# Side-chain changes in a nanobody modelled against a nucleotidyltransferase domain

The target is a polymerase beta nucleotidyltransferase domain-containing protein from *Hanamia caeni*.

Target sequence: MKLVAIKMLPSTDHIISIIKKEQPYLESRYFIKHLDLYGSFAKQQQHSKSDVDLLYTTFPNGTMTLARLKSFENYLSQLLSIEKIELVNKQSVNPVIAKNLENYAISIF

Starting nanobody, numbered sequentially along the chain: QVQLVESGGGLVQAGGSLRLSCGASGTSISFYPMGWYRQASGKQRELVASILDDGSTAYADSVKGRFTISRDNAKNTVYLQMNSLKPEDTAVYYCKAIRKVNGRWVEYWGQGTQVTVSS

This is the structural model for those sequences.
Amino acid sequence: MKLVAIKMLPSTDHIISIIKKEQPYLESRYFIKHLDLYGSFAKQQQHSKSDVDLLYTTFPNGTMTLARLKSFENYLSQLLSIEKIELVNKQSVNPVIAKNLENYAISIF
Amino acid sequence: QVQLVESGGGLVQAGGSLRLSCGASGTSISFYPMGWYRQASGKQRELVASILDDGSTAYADSVKGRFTISRDNAKNTVYLQMNSLKPEDTAVYYCKAIRKVNGRWVEYWGQGTQVTVSS
Repeated sequence: MKLVAIKMLPSTDHIISIIKKEQPYLESRYFIKHLDLYGSFAKQQQHSKSDVDLLYTTFPNGTMTLARLKSFENYLSQLLSIEKIELVNKQSVNPVIAKNLENYAISIF
Repeated sequence: QVQLVESGGGLVQAGGSLRLSCGASGTSISFYPMGWYRQASGKQRELVASILDDGSTAYADSVKGRFTISRDNAKNTVYLQMNSLKPEDTAVYYCKAIRKVNGRWVEYWGQGTQVTVSS
């Protein structure tokens, strides 16, 4: 069997598995309560330059600052070896768009 | 074996102060985030304050400006200084540590210390 793989686009399941293992750290460091995957990875339509698109919520007593959000983005980018991570607060999404995302978004935790 | 032991809780009048301590053994408080949580009777446990490995801190909005988290690496102890206490701060306060074990994050909790703020 082969071995050293050609340069690989990570699978959707691989991304979910990696991030799921990080839940205690993401919770403690960034106050993340829930995290969903949406966009091209969730639809199995990703390509080599695709963003990883994530919806998050925070604990009710915590707030996301701009600096913390950037740090969170950078952490995930390094963790997944993906150039672009898009992070959107689930509570900030238009209700019509939110219902559409719920139809195919994948809960990570 | 990781153990966290909280101390410093008690009964205090509104407007008063308390300092909680969380002594850790079996892990270093400087490598991973440490946090204080609280649970009031009948409510879910909530994050109060966190101190990161680089020394930066984060606070719940309800305690910002009144509570200060800090650490003493030599004593392997994390503190929560609680000033201007209000009756709504009444809760059991828990210290949490996380540690990465065999590629997985594991959570450790203390037994808790009661804080009661009388009006």

All structures and binding effects described here are computed, and none has been measured.

## 1. L52R

Leu52, in the binder's CDR2, packs against target Arg29. With arginine in its place, the variant comes out far behind the starting design in the prediction. No reliable binding pose emerges, possibly because the new positive charge repels Arg29.

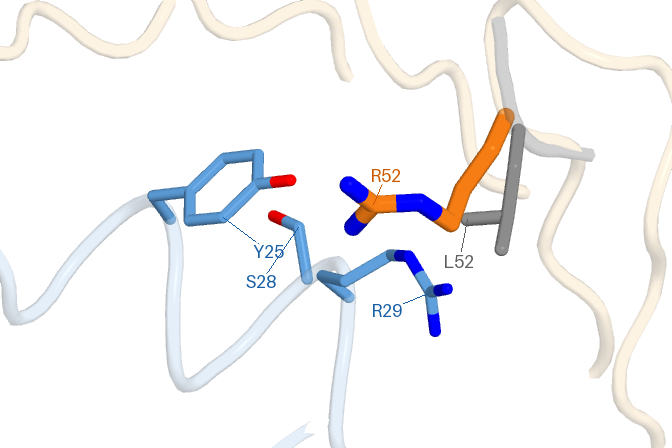
L52R, overlaid on the earlier pose near target Tyr25, Ser28 and Arg29, with the old side chain gray, the new one orange and target residues blue. Each close-up shows one of several predicted models, with close polar atoms joined by dashes; the text follows the consensus of the predictions, so the two can differ.

## 2. K96D

In CDR3, binder Lys96 forms a salt bridge with target Glu27 and a hydrogen bond to Ser28. The prediction puts the aspartate variant behind the starting design. It cannot be placed with confidence, plausibly because a short, acidic side chain cannot reach Ser28 and would repel Glu27.

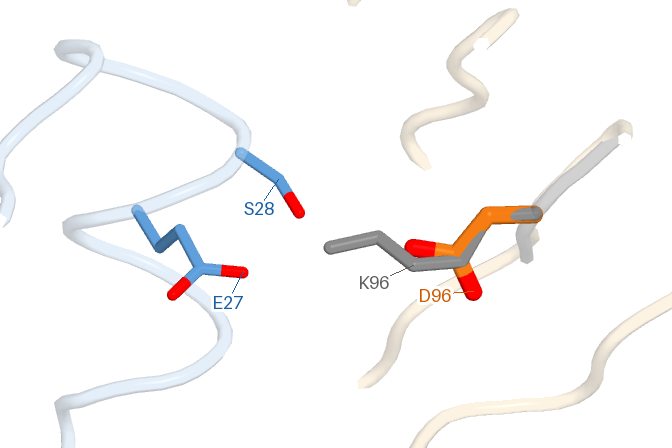
K96D, overlaid on the earlier pose, with target Glu27 and Ser28.

## 3. T57S+W105Y

Binder Thr57, in CDR2, has no stable contact, while Trp105, in CDR3, hydrogen-bonds to target Glu22 and packs against Glu22, Pro24 and Tyr25. The pair of changes comes out ahead in the prediction and becomes the running best. Ser57 bonds to target Asn61 through backbone and side chain, Tyr105 packs on Glu22 and Tyr25, and binder Ser56 gains a hydrogen bond to target Arg68. Firmer anchoring of CDR2 may contribute, though this variant cannot separate the two changes.

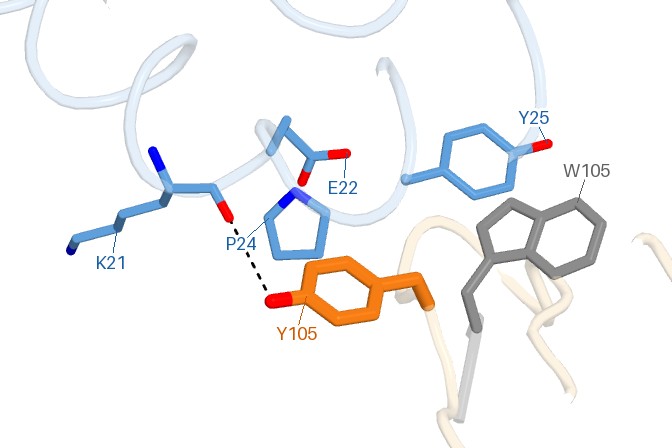
W105Y, with the old binder overlaid on the new pose, beside target Lys21, Glu22, Pro24 and Tyr25.

## 4. S56Y+Y59N

In CDR2, Ser56 touches target Phe31 and hydrogen-bonds to Arg68, and binder Tyr59 pairs its backbone with that of target Pro60. This variant falls far behind the running best in the prediction. Asn59 keeps the backbone bond. Tyr56 loses the bond to Arg68 but packs on target Phe31, Gly62 and Arg68 and bonds to the backbone of Asn61 and Thr63. These contacts do not explain so large a loss, and neither change can be singled out.

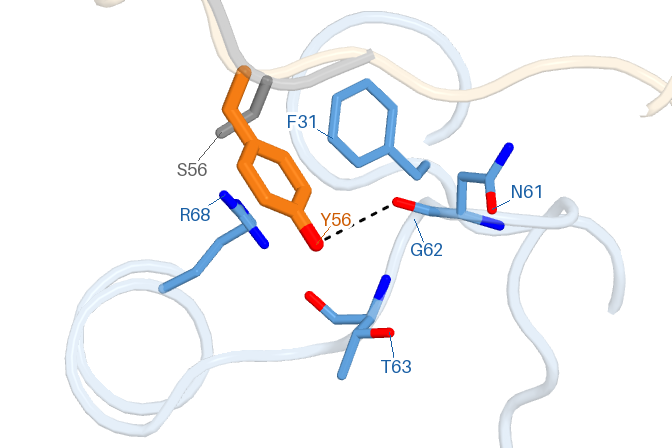
S56Y with target Phe31, Asn61, Gly62, Thr63 and Arg68.

## 5. A58L

The methyl group of binder Ala58, in CDR2, rests on target Phe31. Leucine here comes out behind in the prediction. It still touches Phe31, but the pose shifts: binder Pro33, Leu47 and Ile98 gain packing, while Ser56 loses target Phe31 and Arg68, and Tyr59 loses its backbone bond to Pro60. The larger side chain probably pushes CDR2 out of position.

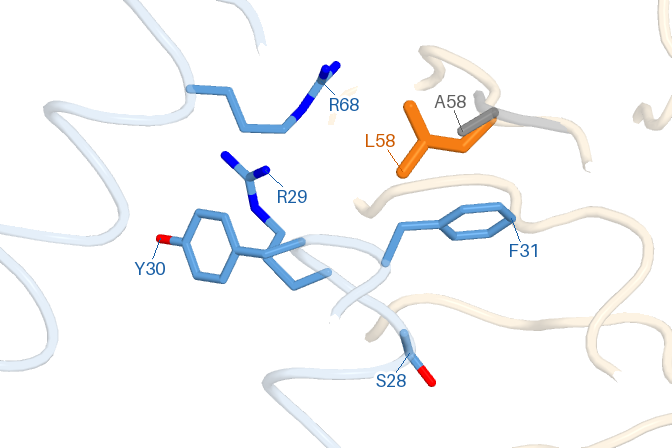
A58L, with the old binder overlaid on the new pose, near target Arg29, Phe31 and Arg68.

## 6. R99V

Binder Arg99 lies in CDR3 without a lasting contact to the target. The valine variant draws level in the prediction and is not retained. Valine makes no steady contact either, so this side chain appears to matter little to the interface.

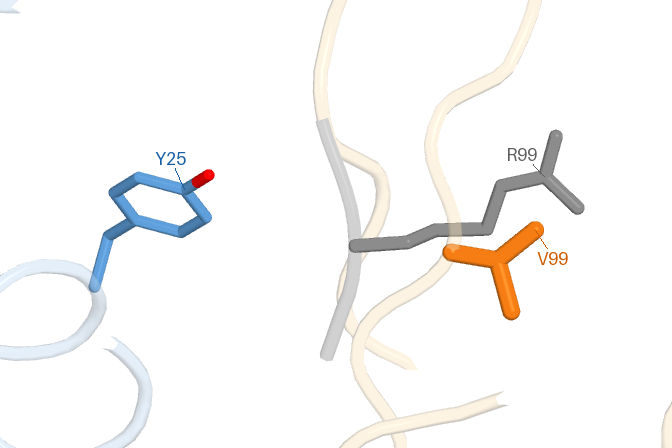
R99V near target Tyr25.

## 7. L52N

In the running best, binder Leu52 packs on target Arg29 and Phe31. Asparagine leaves the design behind in the prediction. Asn52 keeps that packing and bonds to the backbone of Arg29, while binder Ile98 and Tyr105 pick up target Pro24. The added hydrogen bond may not repay the cost of burying a polar amide beside an aromatic ring.

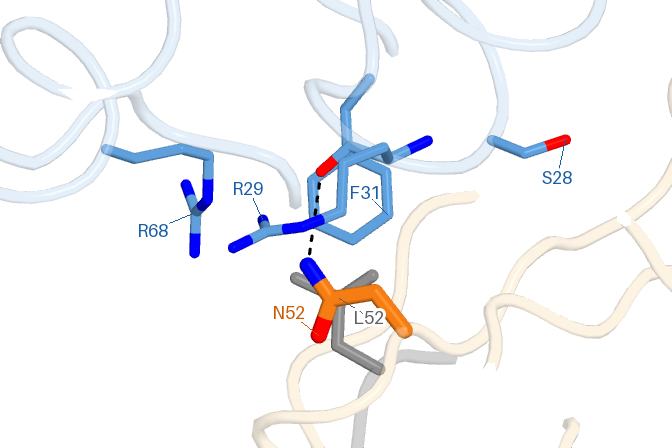
L52N with target Ser28, Arg29, Phe31 and Arg68.

## 8. P33V

Pro33, in the binder's CDR1, only grazes target Ser28 and Arg29. With valine, the design comes out ahead in the prediction, and the change joins the running best. Val33 packs against both residues, suggesting that its branched, nonpolar side chain fills a gap beside the target helix.

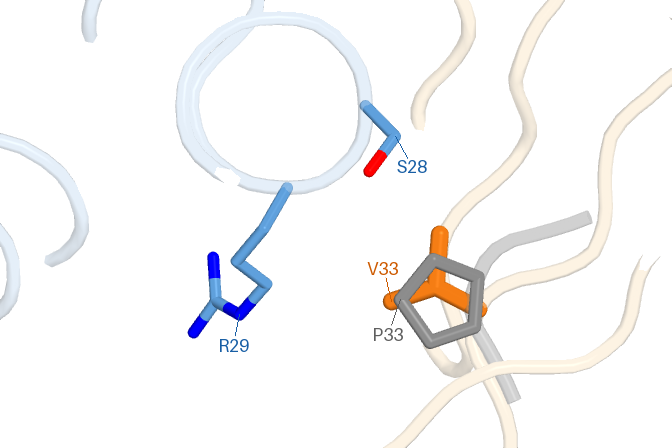
P33V with target Ser28 and Arg29.

## 9. K96L

Binder Lys96 is only in light contact with target Ser28 in the running best. The leucine variant ends up behind in the prediction. Leu96 is similarly peripheral, and framework Tyr37 gains a hydrogen bond to target Glu27. The contacts offer no clear cause, although leucine, like aspartate, removes a positive charge that may complement Glu27.

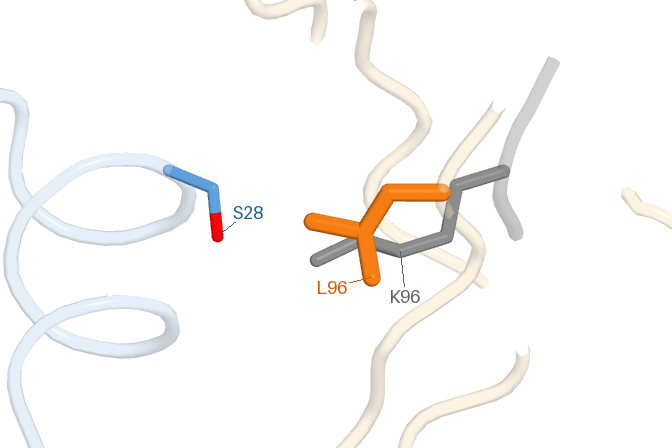
K96L with target Ser28.

## 10. S57D

Binder Ser57 hydrogen-bonds to target Asn61 through its backbone and side chain. Aspartate comes out neither ahead nor behind in the prediction, so serine stays. Asp57 preserves these bonds, and binder Tyr105 gains one to the backbone of target Lys21. Either small polar residue seems able to partner Asn61.

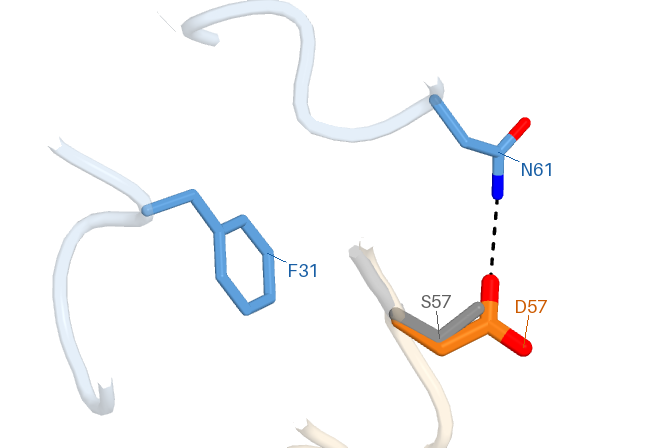
S57D with target Phe31 and Asn61.

## 11. L52M

Methionine replaces the binder's Leu52, which lies against target Arg29 and Phe31. The prediction places this variant far behind the running best. Met52 keeps Phe31 but loses Arg29 in this model. Hydrophobicity alone appears insufficient, and the compact, branched shape of leucine may matter.

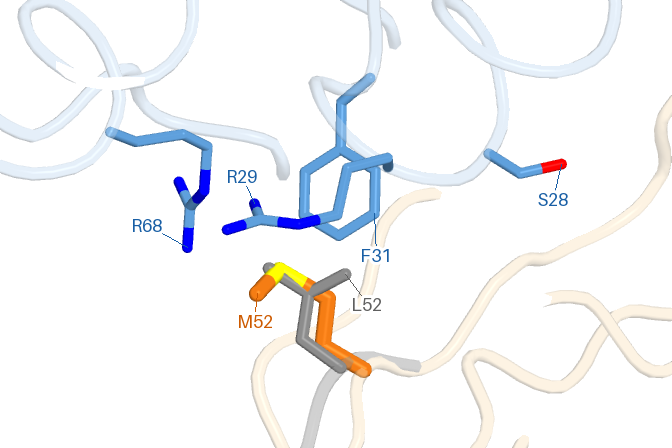
L52M with target Ser28, Arg29, Phe31 and Arg68.

## 12. S57T

This change restores the original threonine in place of binder Ser57, the partner of target Asn61. It comes out behind in the prediction. Thr57 merely brushes target Phe31, Asn61 and Gly62, and binder Tyr59 no longer packs on Asn61. Since serine and aspartate both form the hydrogen bonds, branching at the beta carbon probably hinders the required geometry. The comparison also suggests that T57S contributed to the gain in variant 3.

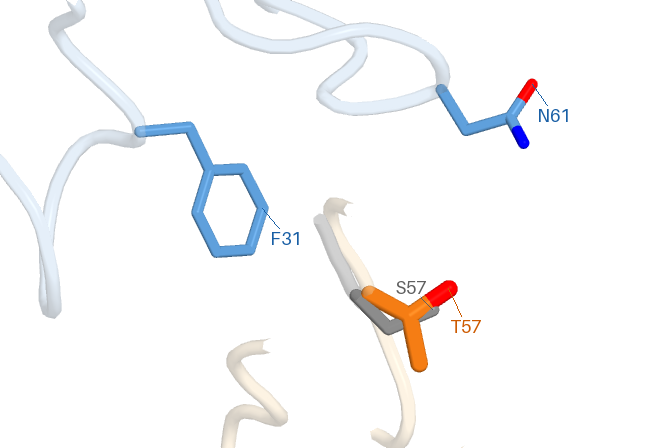
S57T with target Phe31 and Asn61.

## 13. V33D+A58G

Binder Val33 packs on target Ser28 and Arg29, and Ala58 on Phe31. Changed together, they leave the variant far behind in the prediction. No dependable pose is found. Aspartate puts a charge where nonpolar packing was, while glycine removes a methyl group and may loosen CDR2, so either or both could be responsible.

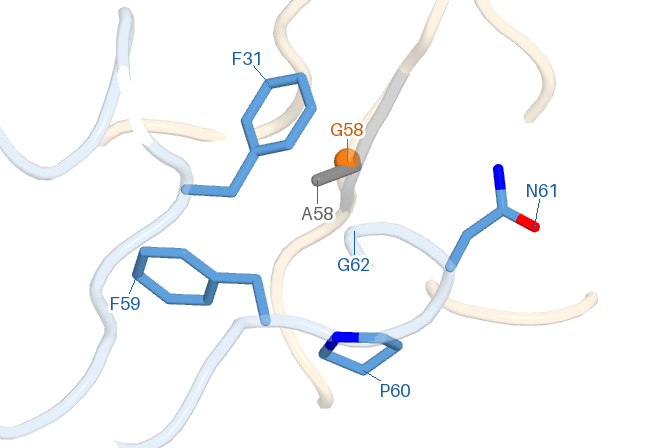
A58G, overlaid on the earlier pose, with target Phe31, Phe59, Pro60, Asn61 and Gly62.

## 14. A58F+Y105V

Binder Ala58 touches target Phe31, while Tyr105 hydrogen-bonds to Glu22 and packs on Glu22 and Tyr25. This combination comes out far behind in the prediction. Phe58 reaches target Phe31 and Arg68, and Val105 retains the packing without the hydrogen bond. The pose shifts, taking binder Leu52 and Ser56 off Phe31 and breaking the backbone bond from Ser57 to Asn61. The resemblance to A58L suggests crowding at position 58, though the changes are not separated here.

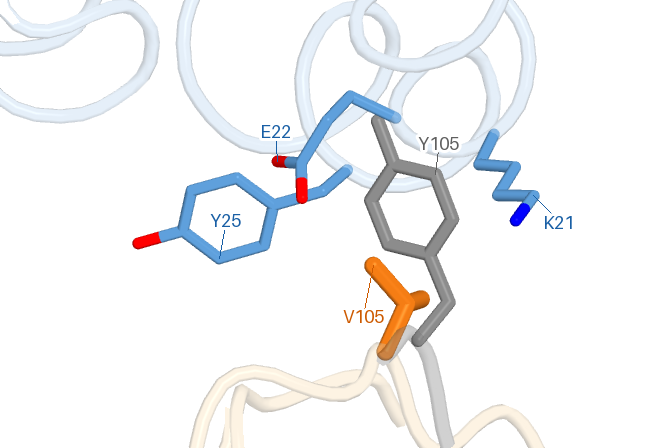
Y105V, with the old binder overlaid on the new pose, beside target Lys21, Glu22 and Tyr25.

## 15. Y105G

Glycine removes the side chain with which binder Tyr105 contacts target Glu22 and Tyr25. In the prediction the variant is level with the running best, which keeps tyrosine. The backbone of Gly105 bonds to target Tyr75, binder Lys96 bonds to the backbone of target Pro24, and binder Arg104 packs on target Leu79. CDR3 seems able to compensate through other contacts.

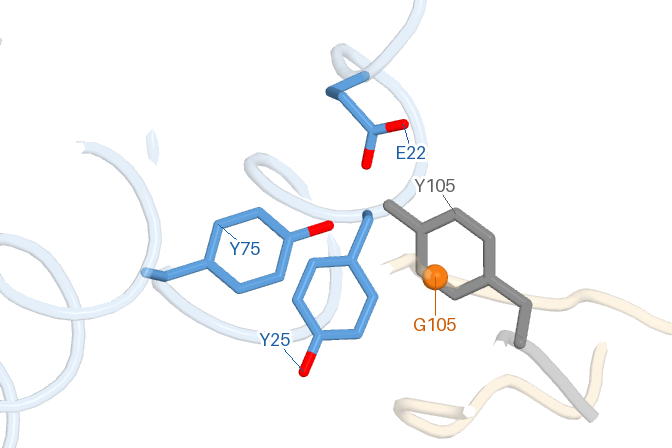
Y105G with target Glu22, Tyr25 and Tyr75.

## 16. K100L

In CDR3, binder Lys100 packs against target Tyr25 and Tyr75 and hydrogen-bonds to the latter. Leucine comes out ahead in the prediction and is carried into the running best. Leu100 packs on both rings without the hydrogen bond, and binder Tyr105 gains a bond to the backbone of target Lys21. This aromatic patch probably suits a nonpolar side chain better than a charged one that must shed water.

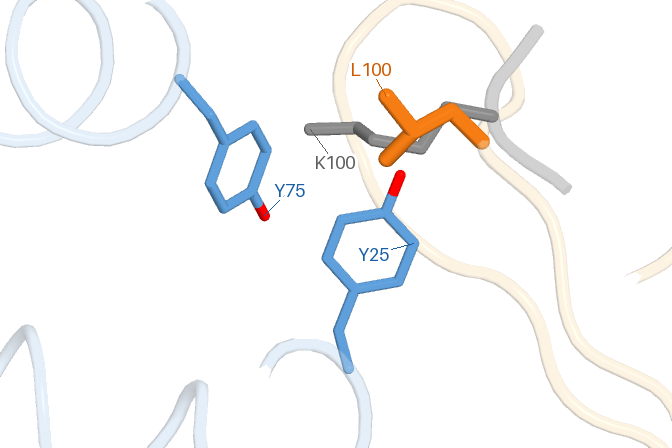
K100L with target Tyr25 and Tyr75.

## 17. L52M

With Leu100 in place, methionine is substituted for binder Leu52, which still packs on target Arg29 and Phe31. Again the variant lands far behind in the prediction. This time Met52 touches Arg29, Phe31 and Arg68, binder Asp54 forms a salt bridge with Arg68, and Ile98 packs on target Pro24. Lost contact with Arg29 therefore cannot account for both methionine results. A poorer fit or greater flexibility is possible, but the contacts leave the cause open.

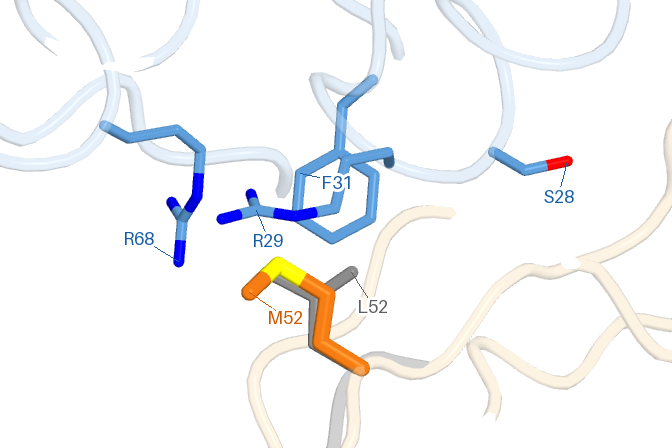
L52M with target Ser28, Arg29, Phe31 and Arg68.

## 18. Y59F

Binder Tyr59 bonds backbone to backbone with target Pro60 and packs on Asn61. The prediction puts phenylalanine on a par with tyrosine, and the running best is unchanged. These contacts persist, so the hydroxyl group appears dispensable.

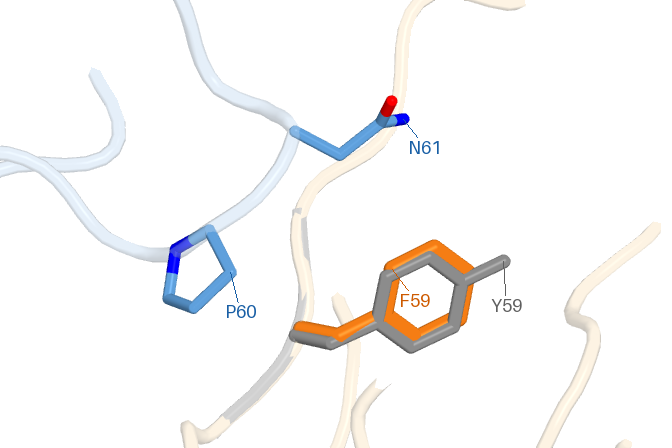
Y59F with target Pro60 and Asn61.

## 19. V33D

Aspartate alone now replaces binder Val33, which packs on target Ser28 and Arg29. The variant comes out behind in the prediction. Binder Asp33 and Asp53 form salt bridges with target Arg29, as Asp54 does with Arg68, but these apparently fail to offset the lost packing and the cost of desolvating a carboxylate. The milder setback than in variant 13 suggests that A58G added to that loss.

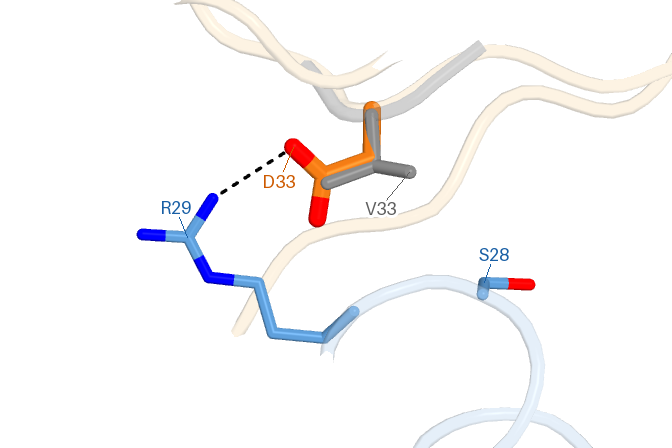
V33D with target Ser28 and Arg29.

## The best design and what the target favors

The best design overall carries P33V+T57S+K100L+W105Y. It comes out far ahead of the starting nanobody in the prediction, with a confidently modelled interface.

Final sequence: QVQLVESGGGLVQAGGSLRLSCGASGTSISFYVMGWYRQASGKQRELVASILDDGSSAYADSVKGRFTISRDNAKNTVYLQMNSLKPEDTAVYYCKAIRLVNGRYVEYWGQGTQVTVSS

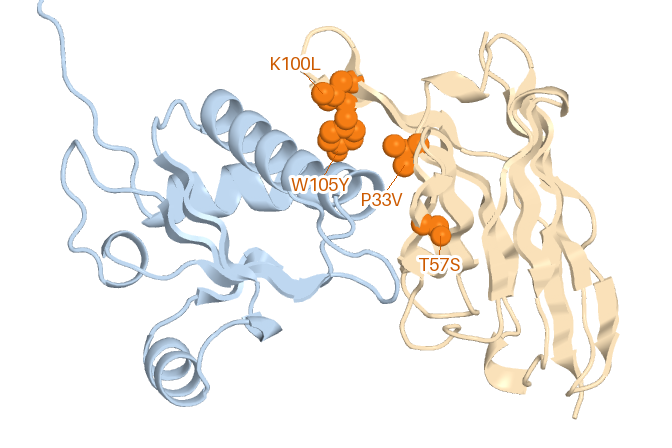
The final complex, with the target pale blue, the binder pale orange and the changed side chains as orange spheres.

The predictions favor compact nonpolar residues against target Ser28, Arg29 and Phe31: valine at binder position 33, leucine at 52 and alanine at 58. Binder Ser50 and Ser56 flank this patch, bonding to target Ser28 and Arg68. Along the target loop at Pro60 and Asn61, the models favor a small polar residue without beta branching at binder position 57, and accept tyrosine or phenylalanine at 59. Framework residues extend the modelled interface, with binder Tyr37 bonding to target Glu27 and Ser28, and binder Asp61 pairing with target Lys33.

In CDR3, the predictions favor lysine at 96, near target Glu27 and Ser28, and leucine at 100, against Tyr25 and Tyr75, with binder Ile98 also packing on Tyr25. Positions 99 and 105 appear more permissive. The changes to avoid, on these predictions, are added bulk at 58, arginine, asparagine or methionine at 52, threonine at 57, aspartate at 33 and loss of the positive charge at 96, even where they bring new hydrogen bonds or salt bridges.